# Side-chain edits in a nanobody against a BlaI/MecI/CopY regulator

A valine on one of the target's helices sits where all the CDR loops of the starting nanobody meet. The target is a BlaI/MecI/CopY family transcriptional regulator from Bacillota. Every structure and every effect on binding described here is predicted by computation, not measured.

Target sequence: MNHSIKRLPDGEFAILKIIWHLPNPTTSAQIMEKLGEDNHWKPQTLLTVLARLTEKGFLESVRKGRERQYTALISEEEYLEVETSDFLKRYSGHSMGGFVKTLFSSNSFSENELDELRNLLNQKE

Starting nanobody: QLQLVESGGGLVQAGGSMRLSCAASRNFDPFYMGWHRQAPGKQRELVAKILGDIIEYADSVKGRFTISRDNTKNTVYLQMNSLKVEDTAVYYCAAIPLDEGELYWGQGTQVTVSS

Predicted structure:
Amino acid sequence: MNHSIKRLPDGEFAILKIIWHLPNPTTSAQIMEKLGEDNHWKPQTLLTVLARLTEKGFLESVRKGRERQYTALISEEEYLEVETSDFLKRYSGHSMGGFVKTLFSSNSFSENELDELRNLLNQKE
Amino acid sequence: QLQLVESGGGLVQAGGSMRLSCAASRNFDPFYMGWHRQAPGKQRELVAKILGDIIEYADSVKGRFTISRDNTKNTVYLQMNSLKVEDTAVYYCAAIPLDEGELYWGQGTQVTVSS
């Protein structure tokens, strides 16, 4: 029960996700630009989140000229593998068949997405 | 706060072997432990990892490198055999303890493979 990892807050994960889809290294200005149209982020709030991500080991920050540059130290794929493995470990007390059945019964997926998932599962065994 | 300390790096001839160690400053229950490397001018890349009970390697090191863990000391090792010049990099240890969302890095240890 107490053996799961502590997840990033939603705001921190949202910013990290943006960084993964920007060229490395990136700046807070480039992140603000990517946040774009419905963006309610204040620059100071973004800087706070970037500092937290750096303190948590997900980013390296380096001052270069007038700006700080940020580089993700772990890839999106690697992060999602960690999160997925933690979820499956916590779910191990429940049926994996039950979990998969819930996915197929969920209103969160289209029929095309469910067919793709079925095909992937059949490829593996 | 968890500190990770790498050791075992240095200069080695191509074809040689080297073993890196990464020791934690305190006991913890690791969920993720891994080795990453950064060659000059390149991005840091995964080399080998232990995630729960699963061990995986980058394609470039499969069959040459072996990651292992001392089950009582929270220490991870990287045995590197048949070293190539392209293995030259700073090697970093990484860990995520259970019950933490923080990814800890060591300071890095230089591995230089000469021809």
């Amino acid at each position: 029960m107490n053996h799961s990892i502590k997840r990033l807050p939603d705001g921190e994960f949202a910013i990290l996700k943006i960084i993964w889809h920007l060229p490395n290294p990136t700046t807070s200005a480039q992140i603000m630009e990517k946040l774009g149209e419905d963006n309610h982020w204040k620059p100071q709030t973004l800087l706070t989140v970037l500092a937290r991500l750096t303190e948590k080991g997900f980013l390296e920050s380096v001052r270069k000229g007038r700006e700080r540059q940020y580089t993700a130290l772990i890839s999106e794929e690697e992060y999602l593998e960690v999160e997925t493995s933690d979820f499956l470990k916590r779910y191990s007390g429940h049926s994996m068949g039950g979990f998969v059945k819930t996915l197929f019964s969920s209103n969160s997926f289209s029929e095309n997405e469910l067919d793709e998932l079925r095909n992937l599962l059949n490829q593996k065994e | 706060q968890l500190q990770l300390v790498e050791s075992g790096g240095g200069l080695v001839q191509a074809g040689g072997s080297m073993r890196l160690s990464c020791a934690a400053s305190r006991n913890f229950d690791p969920f993720y432990m891994g080795w990453h490397r950064q060659a000059p001018g390149k991005q840091r890349e995964l080399v080998a990892k232990i995630l729960g009970d699963i061990i995986e390697y980058a394609d470039s090191v499969k069959g040459r490198f072996t990651i292992s863990r001392d089950n009582t000391k929270n220490t991870v090792y990287l045995q590197m055999n048949s070293l190539k010049v392209e293995d030259t990099a700073v090697y970093y240890c990484a860990a995520i303890p259970l019950d933490e969302g923080e990814l800890y890095w060591g300071q890095g240890t230089q591995v230089t493979v000469s021809s």

Numbering is sequential along each chain and follows no antibody scheme. The valine is target Val82, and its helix also presents Glu78, Glu81, Ser85, Asp86 and Lys89. The binder's CDR3 additionally reaches the target's N-terminal segment, His3 to Lys6, and a patch formed by target Lys56, Gly57, Phe58 and Ile74. Each round edits the best design so far and is compared with it.

## Round 1: Phe31Ile + Leu98Ile + Glu100Asp

With Phe31Ile + Leu98Ile + Glu100Asp, the modelled interaction gets much weaker. Beforehand, binder Phe31 lies against target Ile5 and the helix, Leu98 against target His3 and Ser4, and Glu100 shares a backbone hydrogen bond with target Lys6. The variant cannot be placed reliably, and no single edit can be blamed.

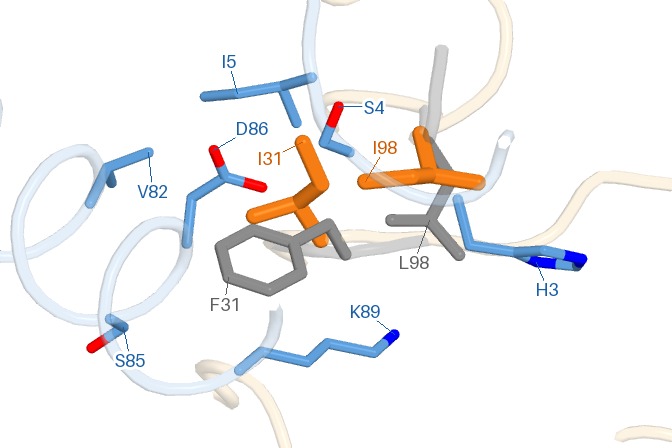
Phe31Ile and Leu98Ile are overlaid on the earlier pose, with old side chains gray, new ones orange and target residues, including His3, Ile5 and Val82, blue. The close-ups each come from a single predicted structure, whose polar contacts are dashed; the text follows the consensus of the predictions, so the two can differ.

## Round 2: Phe31Leu

Phe31Leu alone greatly weakens the modelled interaction. The binder's CDR1 phenylalanine spans target Ile5, Val82, Ser85, Asp86 and Lys89, whereas the leucine variant has no dependable placement. Leucine is also hydrophobic, so the ring's breadth and flatness probably matter. The starting design stays in place.

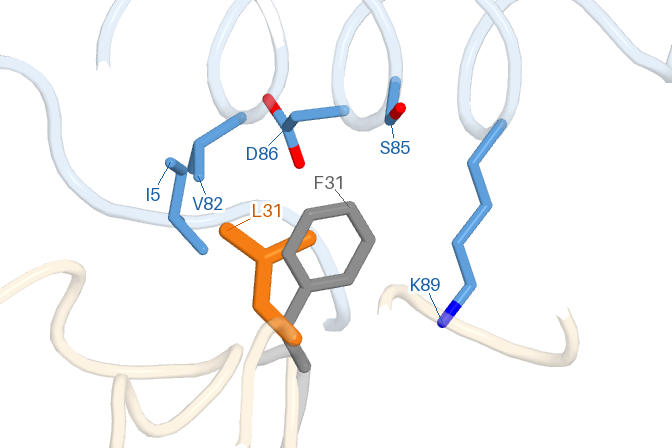
Phe31Leu is laid onto the earlier pose beside target Ile5, Val82, Ser85, Asp86 and Lys89.

## Round 3: Phe31Met + Ile96Tyr + Glu102Val

With Phe31Met + Ile96Tyr + Glu102Val, the modelled interaction gets stronger, and all three edits are carried forward. Of the ring's former partners, Met31 keeps only target Asp86. In CDR3, Tyr96 retains isoleucine's contact with target Val82 and also reaches Phe58, while Val102 rests against target Lys56 as glutamate did.

Elsewhere, binder His36 gains a hydrogen bond to target Glu78, and binder Glu100 loses its backbone bond to target Lys6. The larger tyrosine may help by bridging two hydrophobic parts of the site, but this round does not separate the edits.

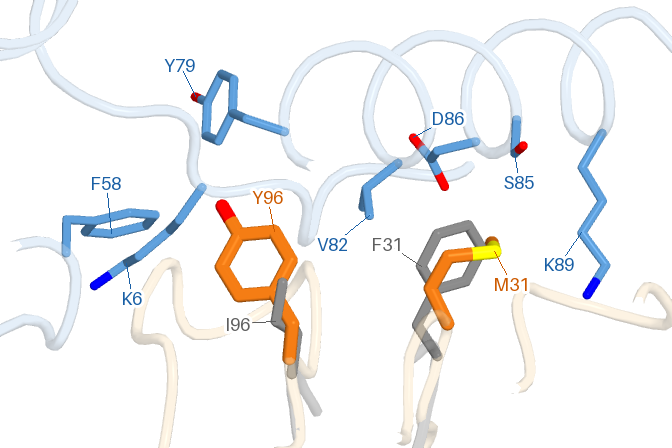
Phe31Met and Ile96Tyr appear with target residues including Phe58, Val82 and Asp86.

## Round 4: Leu103Glu

Leu103Glu leaves the modelled interaction far weaker. This CDR3 leucine nestles against target Gly57, Phe58 and Ile74, with a backbone hydrogen bond to Lys56. With glutamate the binder adopts another pose, in which the new carboxylate lies near the similarly charged target Asp10. The original, largely nonpolar patch probably cannot compensate a charge for the water it loses.

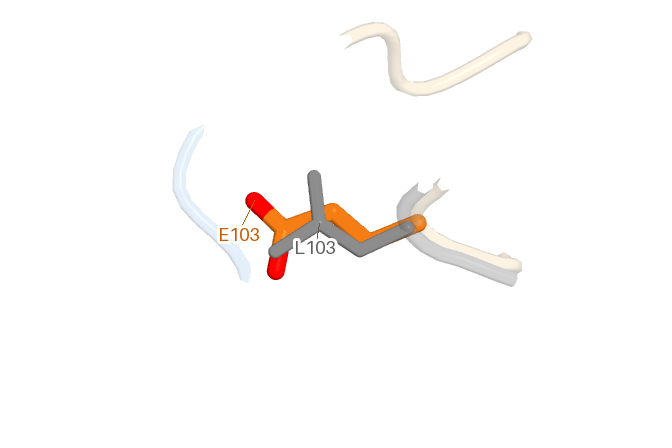
Leu103Glu is shown with the old binder laid onto the new pose and no target residue near enough to draw.

## Round 5: Tyr32Glu

After Tyr32Glu, the modelled interaction is about as strong as before, and the edit is not kept. Binder Tyr32, in CDR1, hydrogen-bonds to target Glu78 and touches Val82. The variant sits differently, with Glu32 against target Leu35 and Trp41 and hydrogen-bonded to the latter. Because the pose changes, the tie does not show that glutamate can do tyrosine's job.

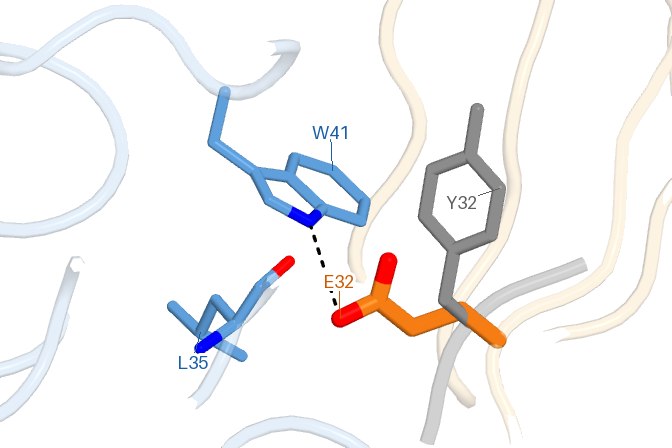
Tyr32Glu is shown by target Leu35 and Trp41, with the old binder laid onto the new pose.

## Round 6: Leu103Arg

The modelled interaction weakens sharply with Leu103Arg. Leucine's fit against target Gly57, Phe58 and Ile74 gives way to a complex too uncertain to interpret. Both signs of charge have now fared poorly here, which suggests that the patch needs a nonpolar partner.

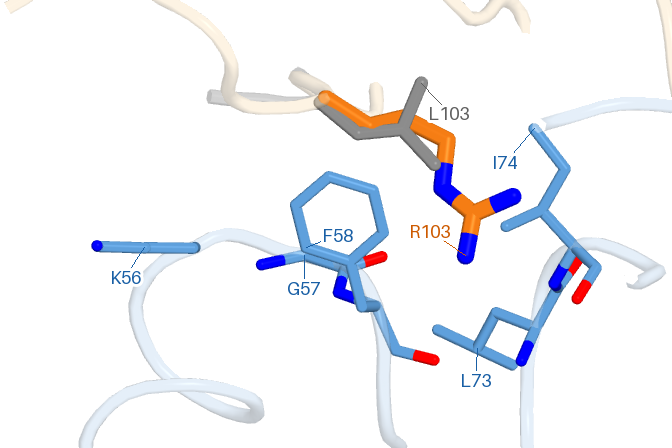
Leu103Arg is overlaid on the earlier pose near target Lys56, Gly57, Phe58, Leu73 and Ile74.

## Round 7: Gly101Gln

Gly101Gln makes the modelled interaction weaker. This CDR3 glycine only grazes target Lys6, Lys56 and Phe58. Glutamine lies against target Lys6 and Arg7 and hydrogen-bonds to the backbone of Lys6 and Leu8, while binder Tyr96 gains a bond to target Glu83. These added contacts do not explain the decline; the loop may need a backbone shape that glycine adopts more easily.

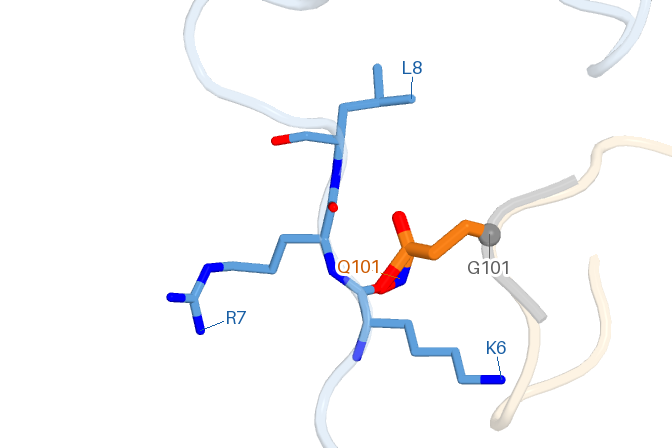
Gly101Gln is drawn with target Lys6, Arg7 and Leu8.

## Round 8: Met31Phe

Met31Phe strengthens the modelled interaction and is carried forward. Where methionine meets only target Asp86, the restored ring covers Ile5, Val82, Ser85 and Asp86. A rigid aromatic group plausibly links the helix and the N-terminal segment better than a flexible chain does. The result also implies that the gain in round 3 comes from Tyr96, Val102 or both, in spite of the methionine.

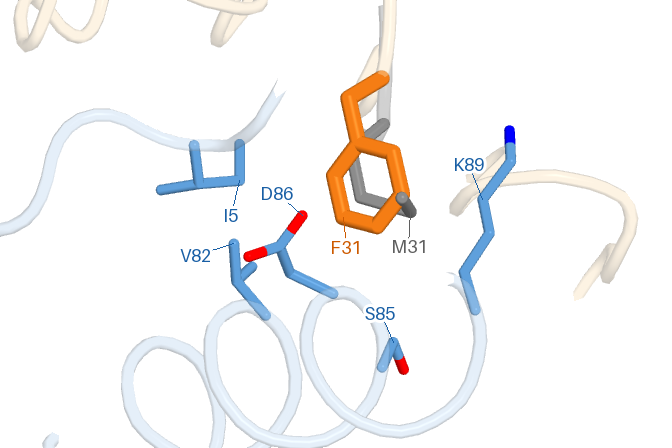
Met31Phe appears among target Ile5, Val82, Ser85, Asp86 and Lys89.

## Round 9: Gly101Tyr

With Gly101Tyr, the modelled interaction becomes much weaker. Tyrosine replaces glycine's glancing contacts with packing against target Lys6, Arg7 and Lys56, and binder Phe31 now reaches target Lys89. Again the contacts alone offer no explanation. Fitting a bulky ring here may strain CDR3.

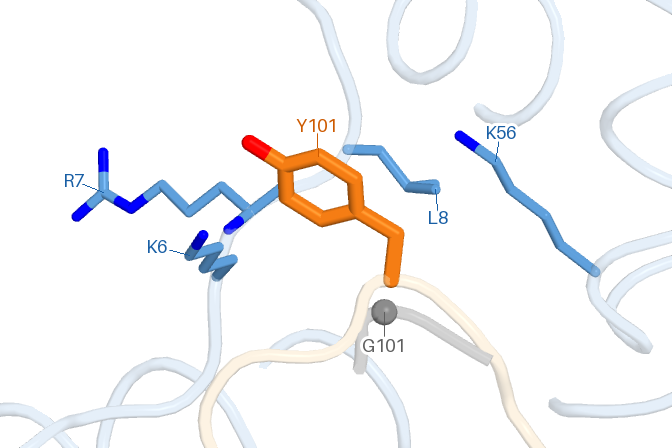
Gly101Tyr is shown beside target Lys6, Arg7, Leu8 and Lys56.

## Round 10: Leu98Asp

Leu98Asp weakens the modelled interaction by a wide margin. In the best design so far, this CDR3 leucine lies along target His3, Ser4 and Ile5; with aspartate, no trustworthy pose emerges. A short, charged side chain is probably a poor substitute for that nonpolar cover.

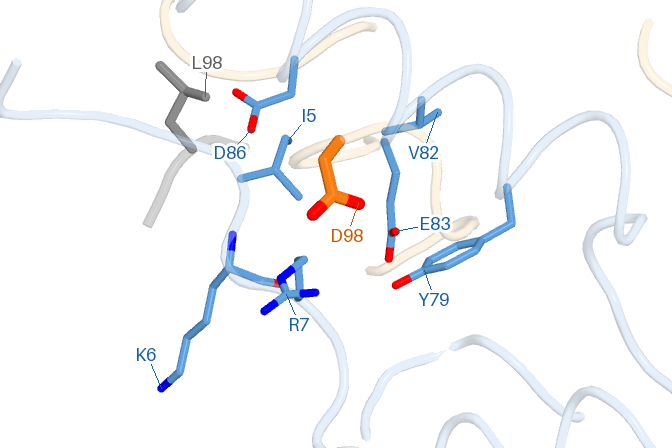
Leu98Asp is laid onto the earlier pose among target residues including Ile5, Glu83 and Asp86.

## Round 11: Asp29Pro + Tyr96Ile + Val102Glu

Asp29Pro + Tyr96Ile + Val102Glu gives a far weaker modelled interaction. Before the edits, binder Asp29 just brushes target His3, and Val102 meets target Lys56. Binder Tyr96 contacts target Ile5, Phe58 and Val82 and hydrogen-bonds to the Lys6 backbone. The variant's placement is unresolved. Undoing both retained edits probably contributes, though proline may also distort CDR1.

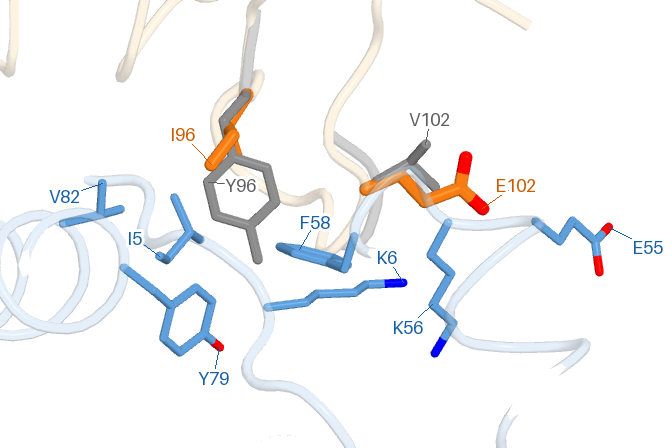
Tyr96Ile and Val102Glu appear with target residues including Ile5, Lys56, Phe58 and Val82.

## Round 12: Gly101Ala

The modelled interaction gets weaker with Gly101Ala. Alanine touches target Lys6, Arg7 and Leu8, where glycine makes little contact. Binder Leu98 gains a backbone bond to target Lys6 but leaves Ser4, binder Tyr96 leaves target Val82, and binder His36 loses its bond to target Glu78. Even a methyl group seems enough to shift the surrounding interface.

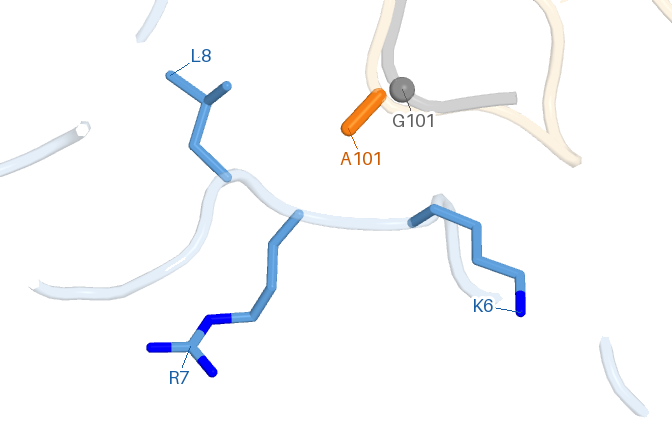
Gly101Ala is drawn next to target Lys6, Arg7 and Leu8.

## Round 13: Phe31His + Pro97Tyr + Asp99Gln

Together, Phe31His + Pro97Tyr + Asp99Gln weaken the modelled interaction. His31 trades phenylalanine's broad footprint for packing and a hydrogen bond at target Ser85. Binder position 97 has no consistent contact with either side chain. Gln99 only skims target Ser4 and Lys6, without the backbone bond that aspartate makes to Ser4.

Binder Tyr96 also loses target Ile5 and its bond to Lys6, while binder Leu98 leaves target His3, reaches Asp86 and gains a backbone bond to Lys6. The smaller, more polar ring at 31 is a plausible cause, but it is not tested alone.

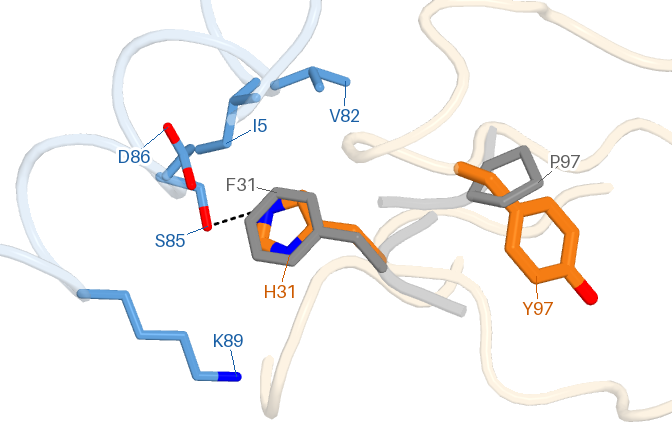
Phe31His and Pro97Tyr are shown with target Ile5, Val82, Ser85, Asp86 and Lys89.

## Round 14: Phe31Leu

Phe31Leu, now alongside Tyr96 and Val102, yields a weaker modelled interaction. Leucine keeps target Val82, Ser85 and Asp86 and adds Lys89, but misses Ile5. Binder Tyr96 loses target Ile5 too, and bonds to Glu83 in place of the Lys6 backbone. Binder Leu98 exchanges target His3 for Asp86 and Lys89. Contacts thus drift from the N-terminal segment toward the helix, suggesting that phenylalanine helps the binder hold both.

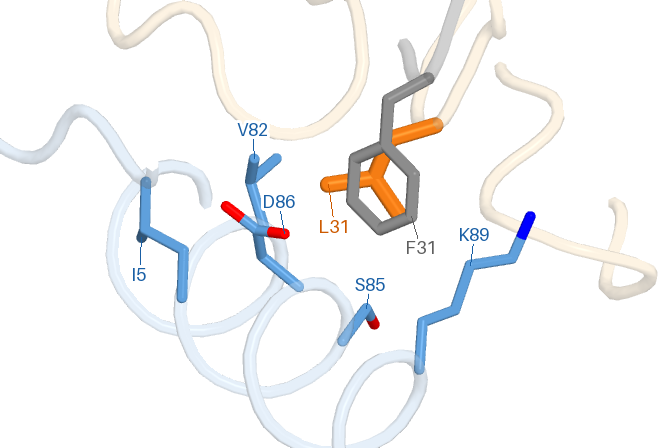
Phe31Leu appears beside target Ile5, Val82, Ser85, Asp86 and Lys89.

## Round 15: Leu103Ile

Under Leu103Ile, the modelled interaction weakens. Isoleucine preserves the backbone bond to target Lys56 and the contacts with Gly57, Phe58 and Ile74. Farther away, binder Phe31 and Tyr96 both lose target Ile5, and Tyr96 loses its bond to target Lys6. Binder Phe31 picks up target Lys89, and Leu98 picks up target Asp86. Branching closer to the backbone may alter how CDR3 sits, even with the same immediate partners.

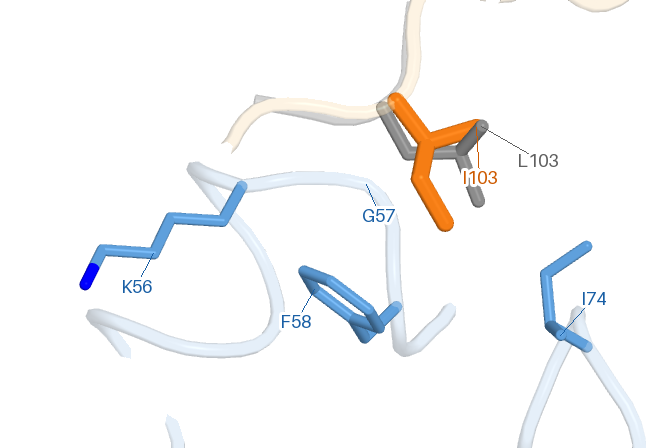
Leu103Ile is drawn with target Lys56, Gly57, Phe58 and Ile74.

## Round 16: Leu51Gly + Gly101Asp + Leu103Arg

Leu51Gly + Gly101Asp + Leu103Arg makes the modelled interaction much weaker. The first edit removes a CDR2 side chain that covers target Glu81, Val82 and Ser85. The others put charges at the glycine near target Lys6 and the leucine against target Phe58. No credible pose results. Since Leu103Arg is very costly alone, the importance of binder Leu51 remains open.

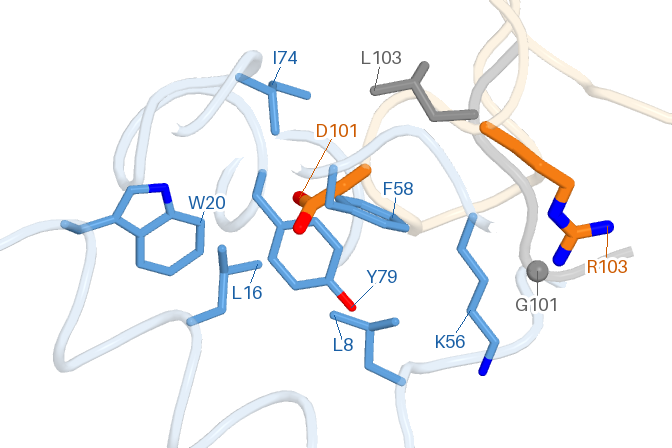
Leu103Arg and Gly101Asp are overlaid on the earlier pose near target residues including Leu8, Phe58 and Ile74.

## Round 17: Pro30Tyr + Leu98Ile + Gly101Ser

After Pro30Tyr + Leu98Ile + Gly101Ser, the modelled interaction is far weaker. In the unedited binder, Pro30 has no stable partner, Leu98 lines target His3 to Ile5, and Gly101 hardly meets the target. The variant cannot be positioned with confidence. A penalty for losing glycine would fit earlier rounds, but each edit's share is unknown.

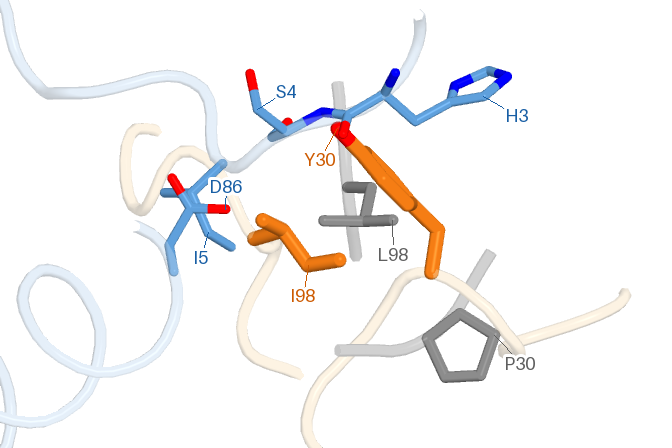
Leu98Ile and Pro30Tyr are laid onto the earlier pose with target His3, Ser4, Ile5 and Asp86.

## Round 18: Glu100Trp

Glu100Trp results in a weaker modelled interaction. At this CDR3 position, both glutamate and tryptophan make only marginal contact with target Lys6, and in the variant binder Tyr32 loses target Val82. The large ring finds no surface to cover, and removing a negative charge near a lysine may carry a cost.

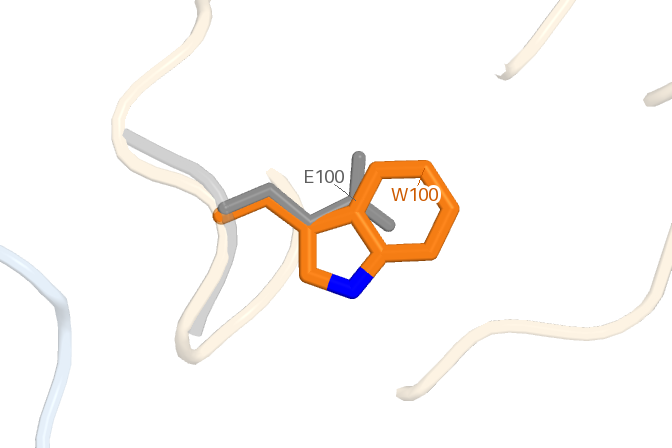
Glu100Trp is shown with no target residue close enough to draw.

## The resulting design: Ile96Tyr + Glu102Val

The highest-ranked design is that of round 8, which differs from the start by Ile96Tyr + Glu102Val. Its modelled interaction is far stronger than the starting design's, and its interface is predicted with moderate confidence.

Final sequence: QLQLVESGGGLVQAGGSMRLSCAASRNFDPFYMGWHRQAPGKQRELVAKILGDIIEYADSVKGRFTISRDNTKNTVYLQMNSLKVEDTAVYYCAAYPLDEGVLYWGQGTQVTVSS

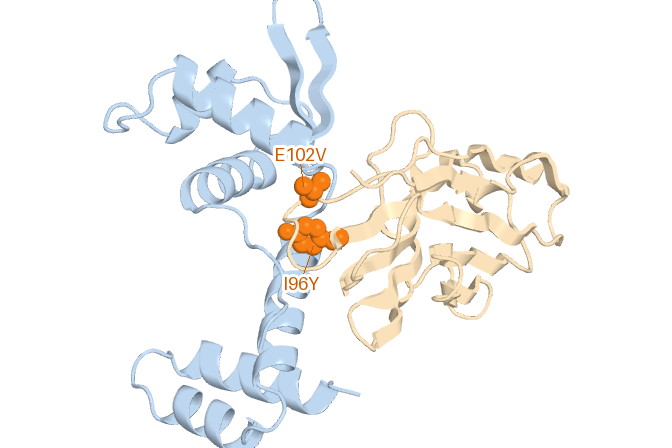
The whole complex shows the target in pale blue and the binder in pale orange, with the Ile96Tyr and Glu102Val side chains as orange spheres.

## What this target wants from a binder

The predictions favor a binder that holds the target's helix, N-terminal segment and Phe58 patch together. At binder position 31, phenylalanine spans target Ile5 and the helix and outranks leucine and methionine. Tyrosine at 96 joins target Ile5, Phe58 and Val82, though its benefit is never separated from that of valine at 102. Leucine is preferred at 98, along the N-terminal segment, and at 103, against target Phe58 and Ile74. Position 101 does best as glycine.

Around these, binder Tyr32 and His36 hydrogen-bond to target Glu78, binder Lys49 forms a salt bridge with target Glu81, and binder Leu51 and Trp105 supply packing, although their individual worth is not established.

The predictions argue against charge at 103, aspartate at 98, a side chain at 101 and tryptophan at 100. They also discourage treating hydrophobic residues as interchangeable, or taking extra contacts as proof of a better design.